Swaps in a nanobody against very-short-patch-repair endonuclease

Our target is bacterial very-short-patch-repair endonuclease: MHRIKPEILKHARELRRPLTPAEQILWHHLRNAQLKGIKVRRQHPIGNFIVDFYFAQYKLIIEIDGDSHAAQIDYDRIRTSWLENEGYRILRYTNRDVMDHPVAVLEDILDYFKKT

Our starting nanobody, numbered sequentially along its chain, is: QVQLQESGGGLVQAGGSLRLSCTTSGFTVSSYTLSWFRQAPGEEREFVGAIRKIGLSTDYADSVKGRFTISRDNAKNTFYLQMNSLKTEDTAVYYCAAAKFRYAGLDLTGGYDYWGQGTQVTVSS

Structure prediction before any mutation:
Amino acid sequence: MHRIKPEILKHARELRRPLTPAEQILWHHLRNAQLKGIKVRRQHPIGNFIVDFYFAQYKLIIEIDGDSHAAQIDYDRIRTSWLENEGYRILRYTNRDVMDHPVAVLEDILDYFKKT
Amino acid sequence: QVQLQESGGGLVQAGGSLRLSCTTSGFTVSSYTLSWFRQAPGEEREFVGAIRKIGLSTDYADSVKGRFTISRDNAKNTFYLQMNSLKTEDTAVYYCAAAKFRYAGLDLTGGYDYWGQGTQVTVSS
Repeated sequence: MHRIKPEILKHARELRRPLTPAEQILWHHLRNAQLKGIKVRRQHPIGNFIVDFYFAQYKLIIEIDGDSHAAQIDYDRIRTSWLENEGYRILRYTNRDVMDHPVAVLEDILDYFKKT
Repeated sequence: QVQLQESGGGLVQAGGSLRLSCTTSGFTVSSYTLSWFRQAPGEEREFVGAIRKIGLSTDYADSVKGRFTISRDNAKNTFYLQMNSLKTEDTAVYYCAAAKFRYAGLDLTGGYDYWGQGTQVTVSS
């Protein structure tokens, strides 16, 4: 796990500017604590990884995934396992989910905040 | 009480088709991530595929991709596994599963809240 950190952090930092269209849409709705007054961070470093959005109050990671590449499947499983083992929860949406169903994505995140 | 019940299993010849149904009660299928798993004798449960609640996104195991299709019918509170071009290696007990907050690790059994009892599919050569 630790061996991956330097290269992925460099790559992720280079990709944080500019945001993808899907990331821009979701950020527009999350910024300024718009969702239940809860602060969100974008492109936030956790361990060896950069996550798309992070709600520290819930230890909740939001990821917007594009198309998968076969060479990246094992890496994504290692990354997910590490984050979950560290106690983070991950909600992962596709670009299409955010672009075509932004309200549904926001409602799903709100529903997660309300779980008891 | 949440319940899932599989149906539609049976004996089918290789190259044939079969449609499994999972009828749910106690929740709305559109509010859950829904999946199919299968288990051959002496093996662990193997992921077959899932349909996510947002955007009807589907994911499939490589071994069934292009042959199997998951769909749902919200009005009937039912979701389906359409199995085409069946092979003898598809022989297994098929289980449906549901989770409210399962978005990563769809192929991991531990994240699903509810399971059906299974239906046998036997593919003869």

All structures and outcomes here come from computation, not from experiment.

1. We begin with K53S in CDR2, where the binder's lysine forms a salt bridge with the target's Asp108. With this swap, the modelled complex seems far more loosely bound. No reliable pose emerges, perhaps because a short, neutral serine cannot replace the charge pair. The start remains our working design.

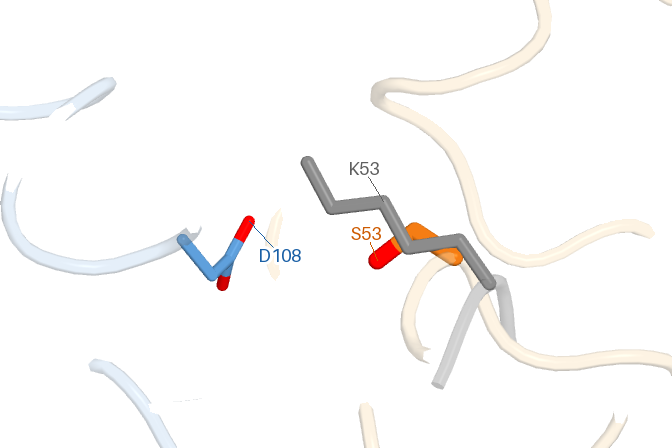
K53S beside the target's Asp108, with the old side chain gray, the new one orange and target residues blue. Here and below, any dashes link polar atoms that lie close in one sampled model; the description keeps to bonds found in a majority of the models.

2. K53V replaces that same partner of Asp108 with a branched hydrocarbon. Think of it as a large downgrade to predicted binding. The pose is again uncertain. Polar and nonpolar replacements both fail, which suggests that lysine's charge and reach matter.

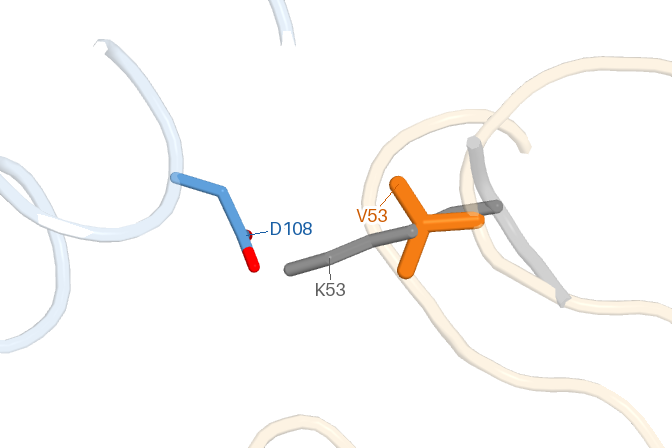
K53V, laid onto the earlier design's pose, near the target's Asp108.

3. D107Q neutralizes a CDR3 aspartate that pairs with the target's Arg77. Predicted affinity is roughly maintained. The pose shifts, and glutamine only grazes the target's Ser68 and Ile73. The binder's Tyr103 loses contacts, while its Arg52 pairs with target Asp97 but nears the like-charged Arg96. Gains and losses may cancel, and we keep Asp107.

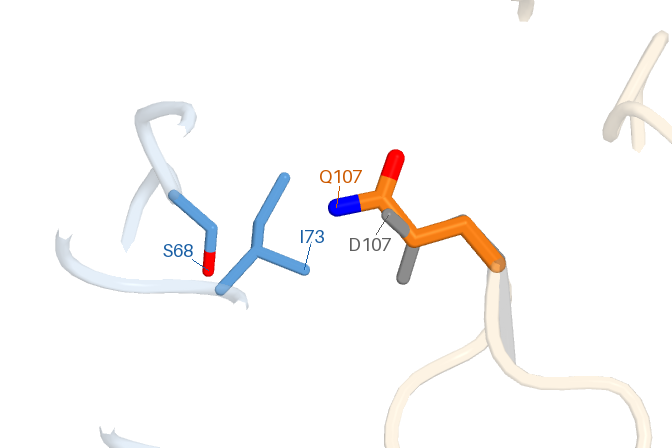
D107Q with the target's Ser68 and Ile73, the old binder laid onto the new pose.

4. R52Q changes a CDR2 arginine that merely brushes the target's Arg92, Thr94 and Asp97. It would seem to leave predicted affinity higher. Glutamine itself hardly reaches Asp97, but the pose shifts. The binder's Arg102 gains a backbone-to-backbone hydrogen bond with target Arg92, its Ile54 meets target His101, and its Tyr103 leaves target Arg92 and Asp108 for Arg89. Removing a bulky positive charge may let the loops settle better. R52Q joins the working design.

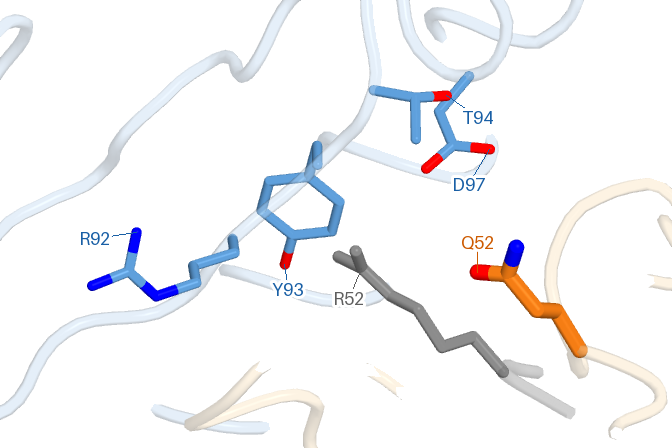
R52Q with the target's Arg92, Tyr93, Thr94 and Asp97.

5. Y103P replaces a CDR3 tyrosine that rests against the target's Arg89, Leu91 and Tyr112 and hydrogen-bonds to Lys115. With proline in place, the mutant is predicted to bind far worse. It has no dependable pose, plausibly because proline removes the ring and constrains the backbone beside a target strand.

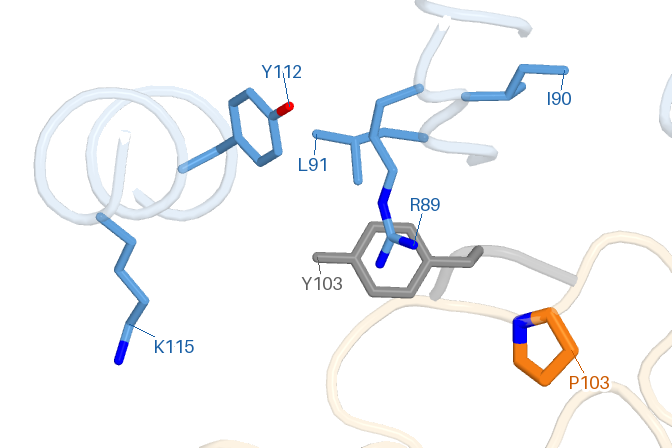
Y103P with the target's Arg89, Leu91, Tyr112 and Lys115.

6. This mutant combines I54L, Y103F and G111Y. The binder's Ile54 nestles among the target's Tyr93, Asp97, His101, Ala104, Val105 and Asp108. Its Tyr103 bonds to target Lys115, and its Gly111, in CDR3, has no steady partner. With all three swaps, the modelled complex seems far looser. The pose is unresolved, and we cannot separate the effects of altered branching, a lost hydroxyl and added bulk.

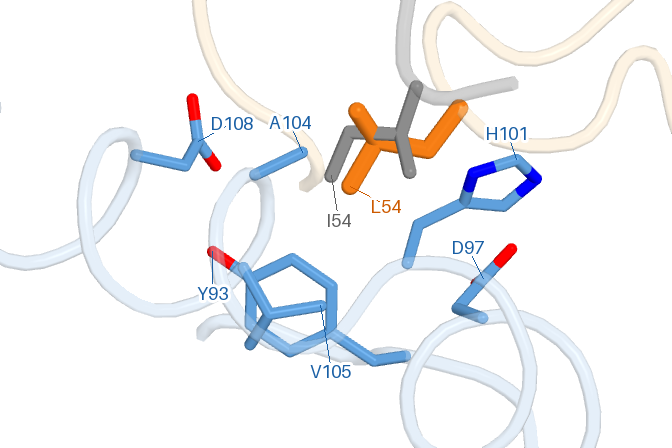
I54L among the target's Tyr93, Asp97, His101, Ala104, Val105 and Asp108.

7. R102Y changes the CDR3 arginine that lies against the target's Arg92 and pairs with its backbone. Think of this as a large downgrade in computed binding. No trustworthy pose results; a rigid ring may fit poorly where the two backbones meet.

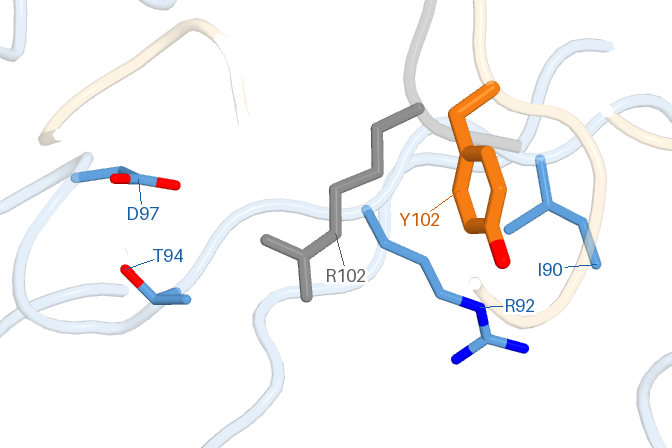
R102Y with the target's Ile90, Arg92, Thr94 and Asp97.

8. Now take K100R, F101L and Y103F together in CDR3. Lys100 pairs with the target's Asp111, Phe101 contacts target Leu91, Asp108, Asp111, Tyr112 and Lys115, and Tyr103 bonds to that lysine. Predicted affinity worsens sharply. The mutant cannot be placed with confidence, so even conservative swaps can be costly together, though we cannot blame any one.

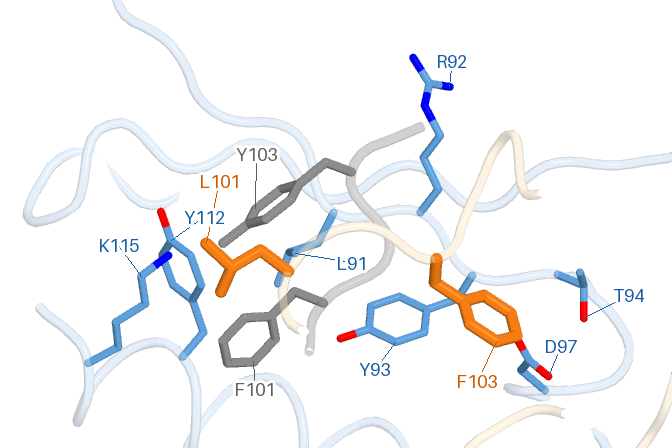
F101L and Y103F, laid onto the earlier design's pose, with target residues including Leu91, Arg92, Tyr112 and Lys115.

9. F101Y, R102P and Y103P rewrite the binder stretch that covers the target's Leu91 and Tyr112 and pairs with Arg92. They would seem to leave computed affinity far lower. There is no settled pose. Proline at 102 has no backbone amide hydrogen to donate, which might disrupt the pairing, but this mutant does not isolate that effect.

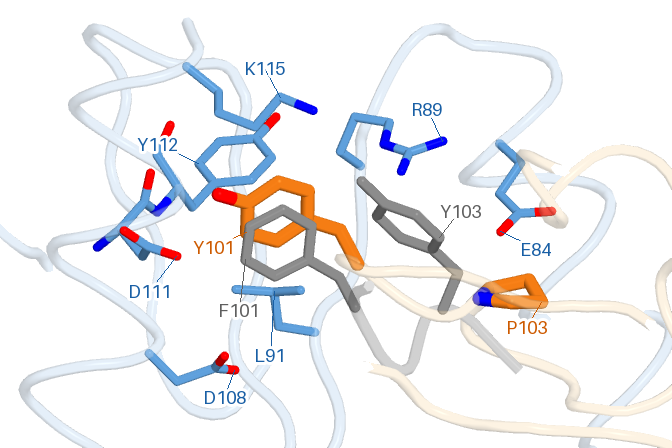
F101Y and Y103P with target residues including Arg89, Leu91, Asp111 and Tyr112.

10. R102V puts a branched side chain at the binder position paired with target Arg92. With valine in place, we expect far worse binding. It only skims the target's Ile90, and the backbone bond is gone, although binder Ser57 gains a hydrogen bond to target Asp97. Like tyrosine, valine may lack the flexible reach this site prefers.

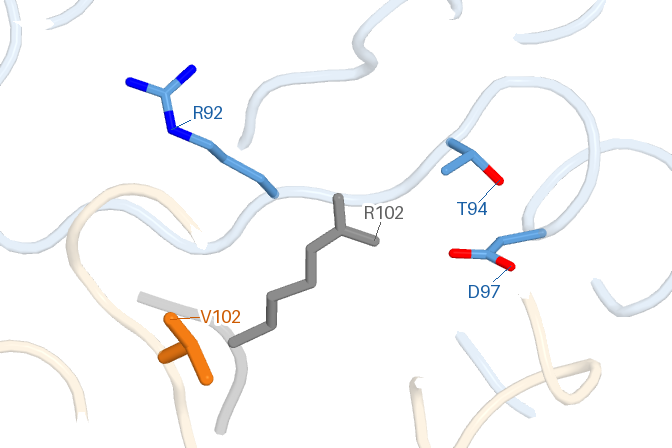
R102V with the target's Arg92, Thr94 and Asp97.

11. F101Y alone adds a hydroxyl to the binder ring lying between the target's Leu91 and the helix bearing Asp108, Asp111, Tyr112 and Lys115. With it, the modelled complex seems more loosely bound. Tyrosine hydrogen-bonds to target Asp111 but loses contact with Asp108, and binder Tyr103 leaves target Tyr112. The new bond apparently does not repay the disturbed packing, so Phe101 stays.

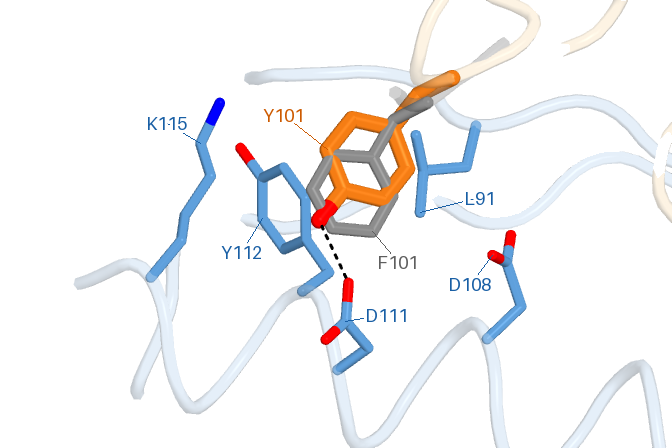
F101Y with the target's Leu91, Asp108, Asp111, Tyr112 and Lys115.

12. R102Q trades the binder arginine lying against target Arg92 for a neutral amide. Think of it as a large upgrade to predicted binding. Glutamine keeps the backbone pairing, adds hydrogen bonds to the target's Arg92 backbone and to Asp97, and rests against Tyr93. It probably suits these polar partners while removing a positive charge beside Arg92. We carry R102Q forward with R52Q.

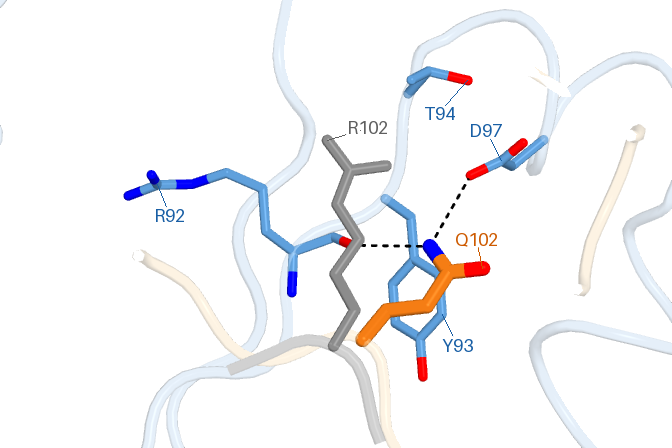
R102Q with the target's Arg92, Tyr93, Thr94 and Asp97.

13. Next come L56G in CDR2 and G105R and G111D in CDR3. The binder's Leu56 and Gly111 have no steady target contact, and its Gly105 just brushes target Arg92. Predicted affinity improves. Arg105 lies against the target's Thr80 and hydrogen-bonds to Ser81, while binder Asp111 forms a salt bridge with target Arg89. Gly56 has no steady partner, and Tyr103 loses target Tyr112. The wider interface may explain the gain, but no single swap can take credit. All three enter the working design.

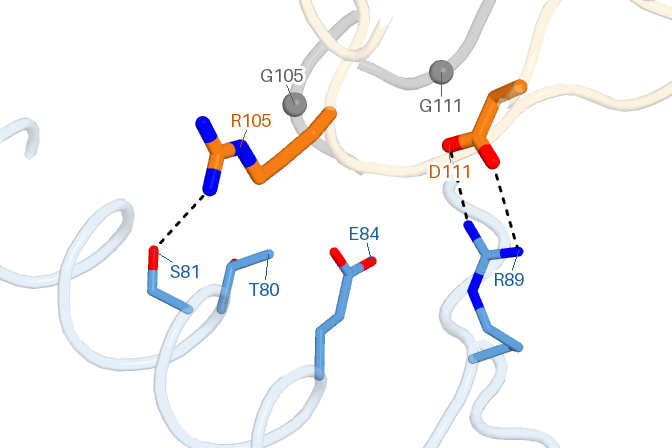
G105R and G111D with the target's Thr80, Ser81, Glu84 and Arg89.

14. Y103H replaces the binder tyrosine, now resting on the target's Arg89 and Leu91, with a smaller, more polar ring. It would seem to leave predicted affinity lower. Histidine only grazes the target strand from Arg89 to Arg92, probably covering it less well.

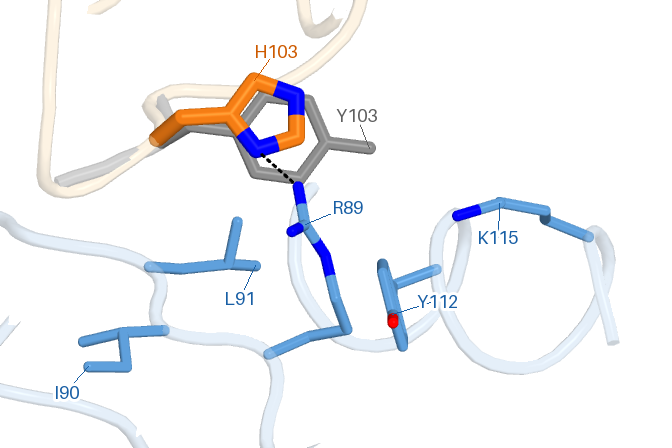
Y103H with the target's Arg89, Ile90, Leu91, Tyr112 and Lys115.

15. Y103P returns in the updated working design, replacing the ring over target Arg89 and Leu91. With it in place, the mutant is predicted to bind far worse. Proline scarcely meets the strand. The binder's Gln102 and Ala104 lose their backbone pairing with target Arg92 and Ile90, and Gln102 lets go of Asp97. New contacts, including binder Arg105 with target Asp76, do not compensate. The disruption seems to spread along the loop.

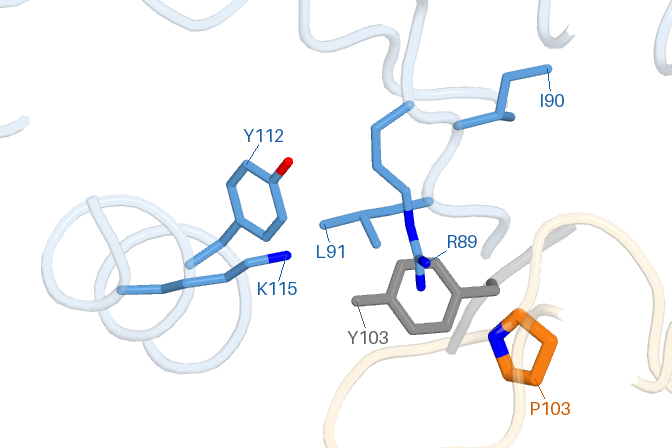
Y103P with the target's Arg89, Ile90, Leu91, Tyr112 and Lys115.

16. Y103D exchanges that same ring, over target Arg89 and Leu91, for a short acid. With aspartate, the modelled complex seems far more loosely bound. No reliable pose appears. Any attraction to Arg89 is probably outweighed by lost packing and a charge beside the nonpolar Leu91.

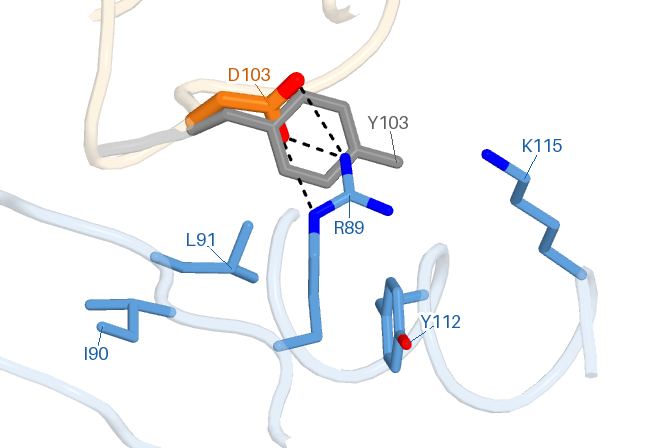
Y103D with the target's Arg89, Ile90, Leu91, Tyr112 and Lys115.

17. K53N, I54R and Q102I change the binder's salt bridge to target Asp108, its packing around target Tyr93 and Val105, and its hydrogen bonds to target Arg92 and Asp97. Think of the trio as a large downgrade to predicted binding. The pose is uncertain. Each swap removes chemistry that appears matched to its site, but their shares are unknown, and the working design stands.

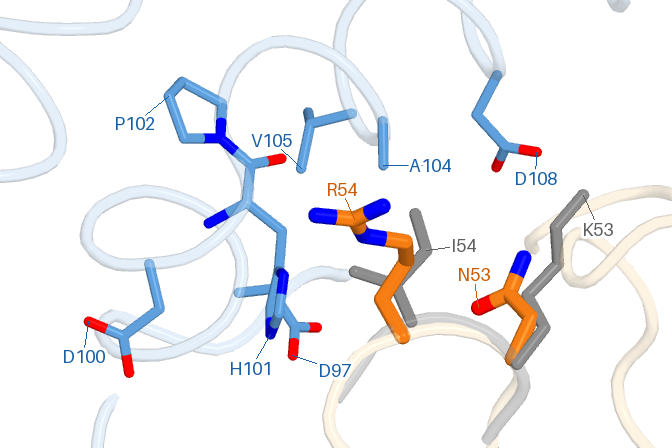
I54R and K53N, laid onto the earlier design's pose, with target residues including Asp97, His101, Val105 and Asp108.

The best design overall carries R52Q, L56G, R102Q, G105R and G111D. It has a confidently modelled interface and is predicted to bind far better than the start: QVQLQESGGGLVQAGGSLRLSCTTSGFTVSSYTLSWFRQAPGEEREFVGAIQKIGGSTDYADSVKGRFTISRDNAKNTFYLQMNSLKTEDTAVYYCAAAKFQYARLDLTGDYDYWGQGTQVTVSS

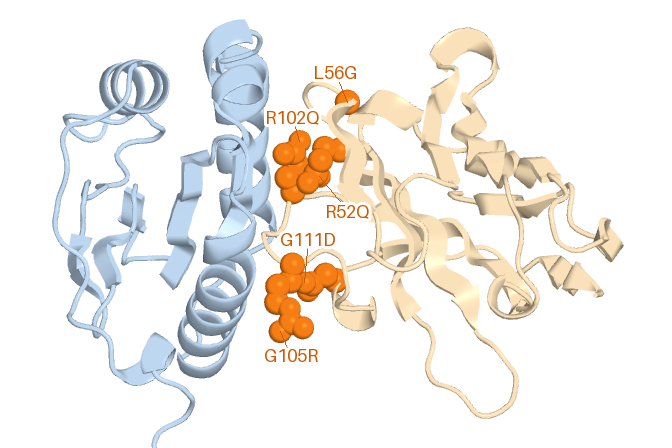
The whole final complex, target pale blue and binder pale orange, with side chains that differ from the start as orange spheres.

So what does this target want? In CDR2, the predictions favor lysine at 53 to reach the target's Asp108, and glutamine over arginine at 52. Ile54 fills the patch around target Tyr93 and Val105, although it is never swapped alone.

In CDR3, they favor phenylalanine at 101 against the target's Leu91 and Tyr112, a flexible neutral amide at 102 for target Arg92 and Asp97, and tyrosine's broad ring at 103 over target Arg89 and Leu91. The backbones of binder residues 102 and 104 pair with that target strand. Binder Arg105 and Asp111 add polar contacts and are favored as a set with Gly56.

The predictions argue against losing the charge at 53, adding a hydroxyl at 101, placing tyrosine or valine at 102, and putting histidine, or especially aspartate or proline, at 103.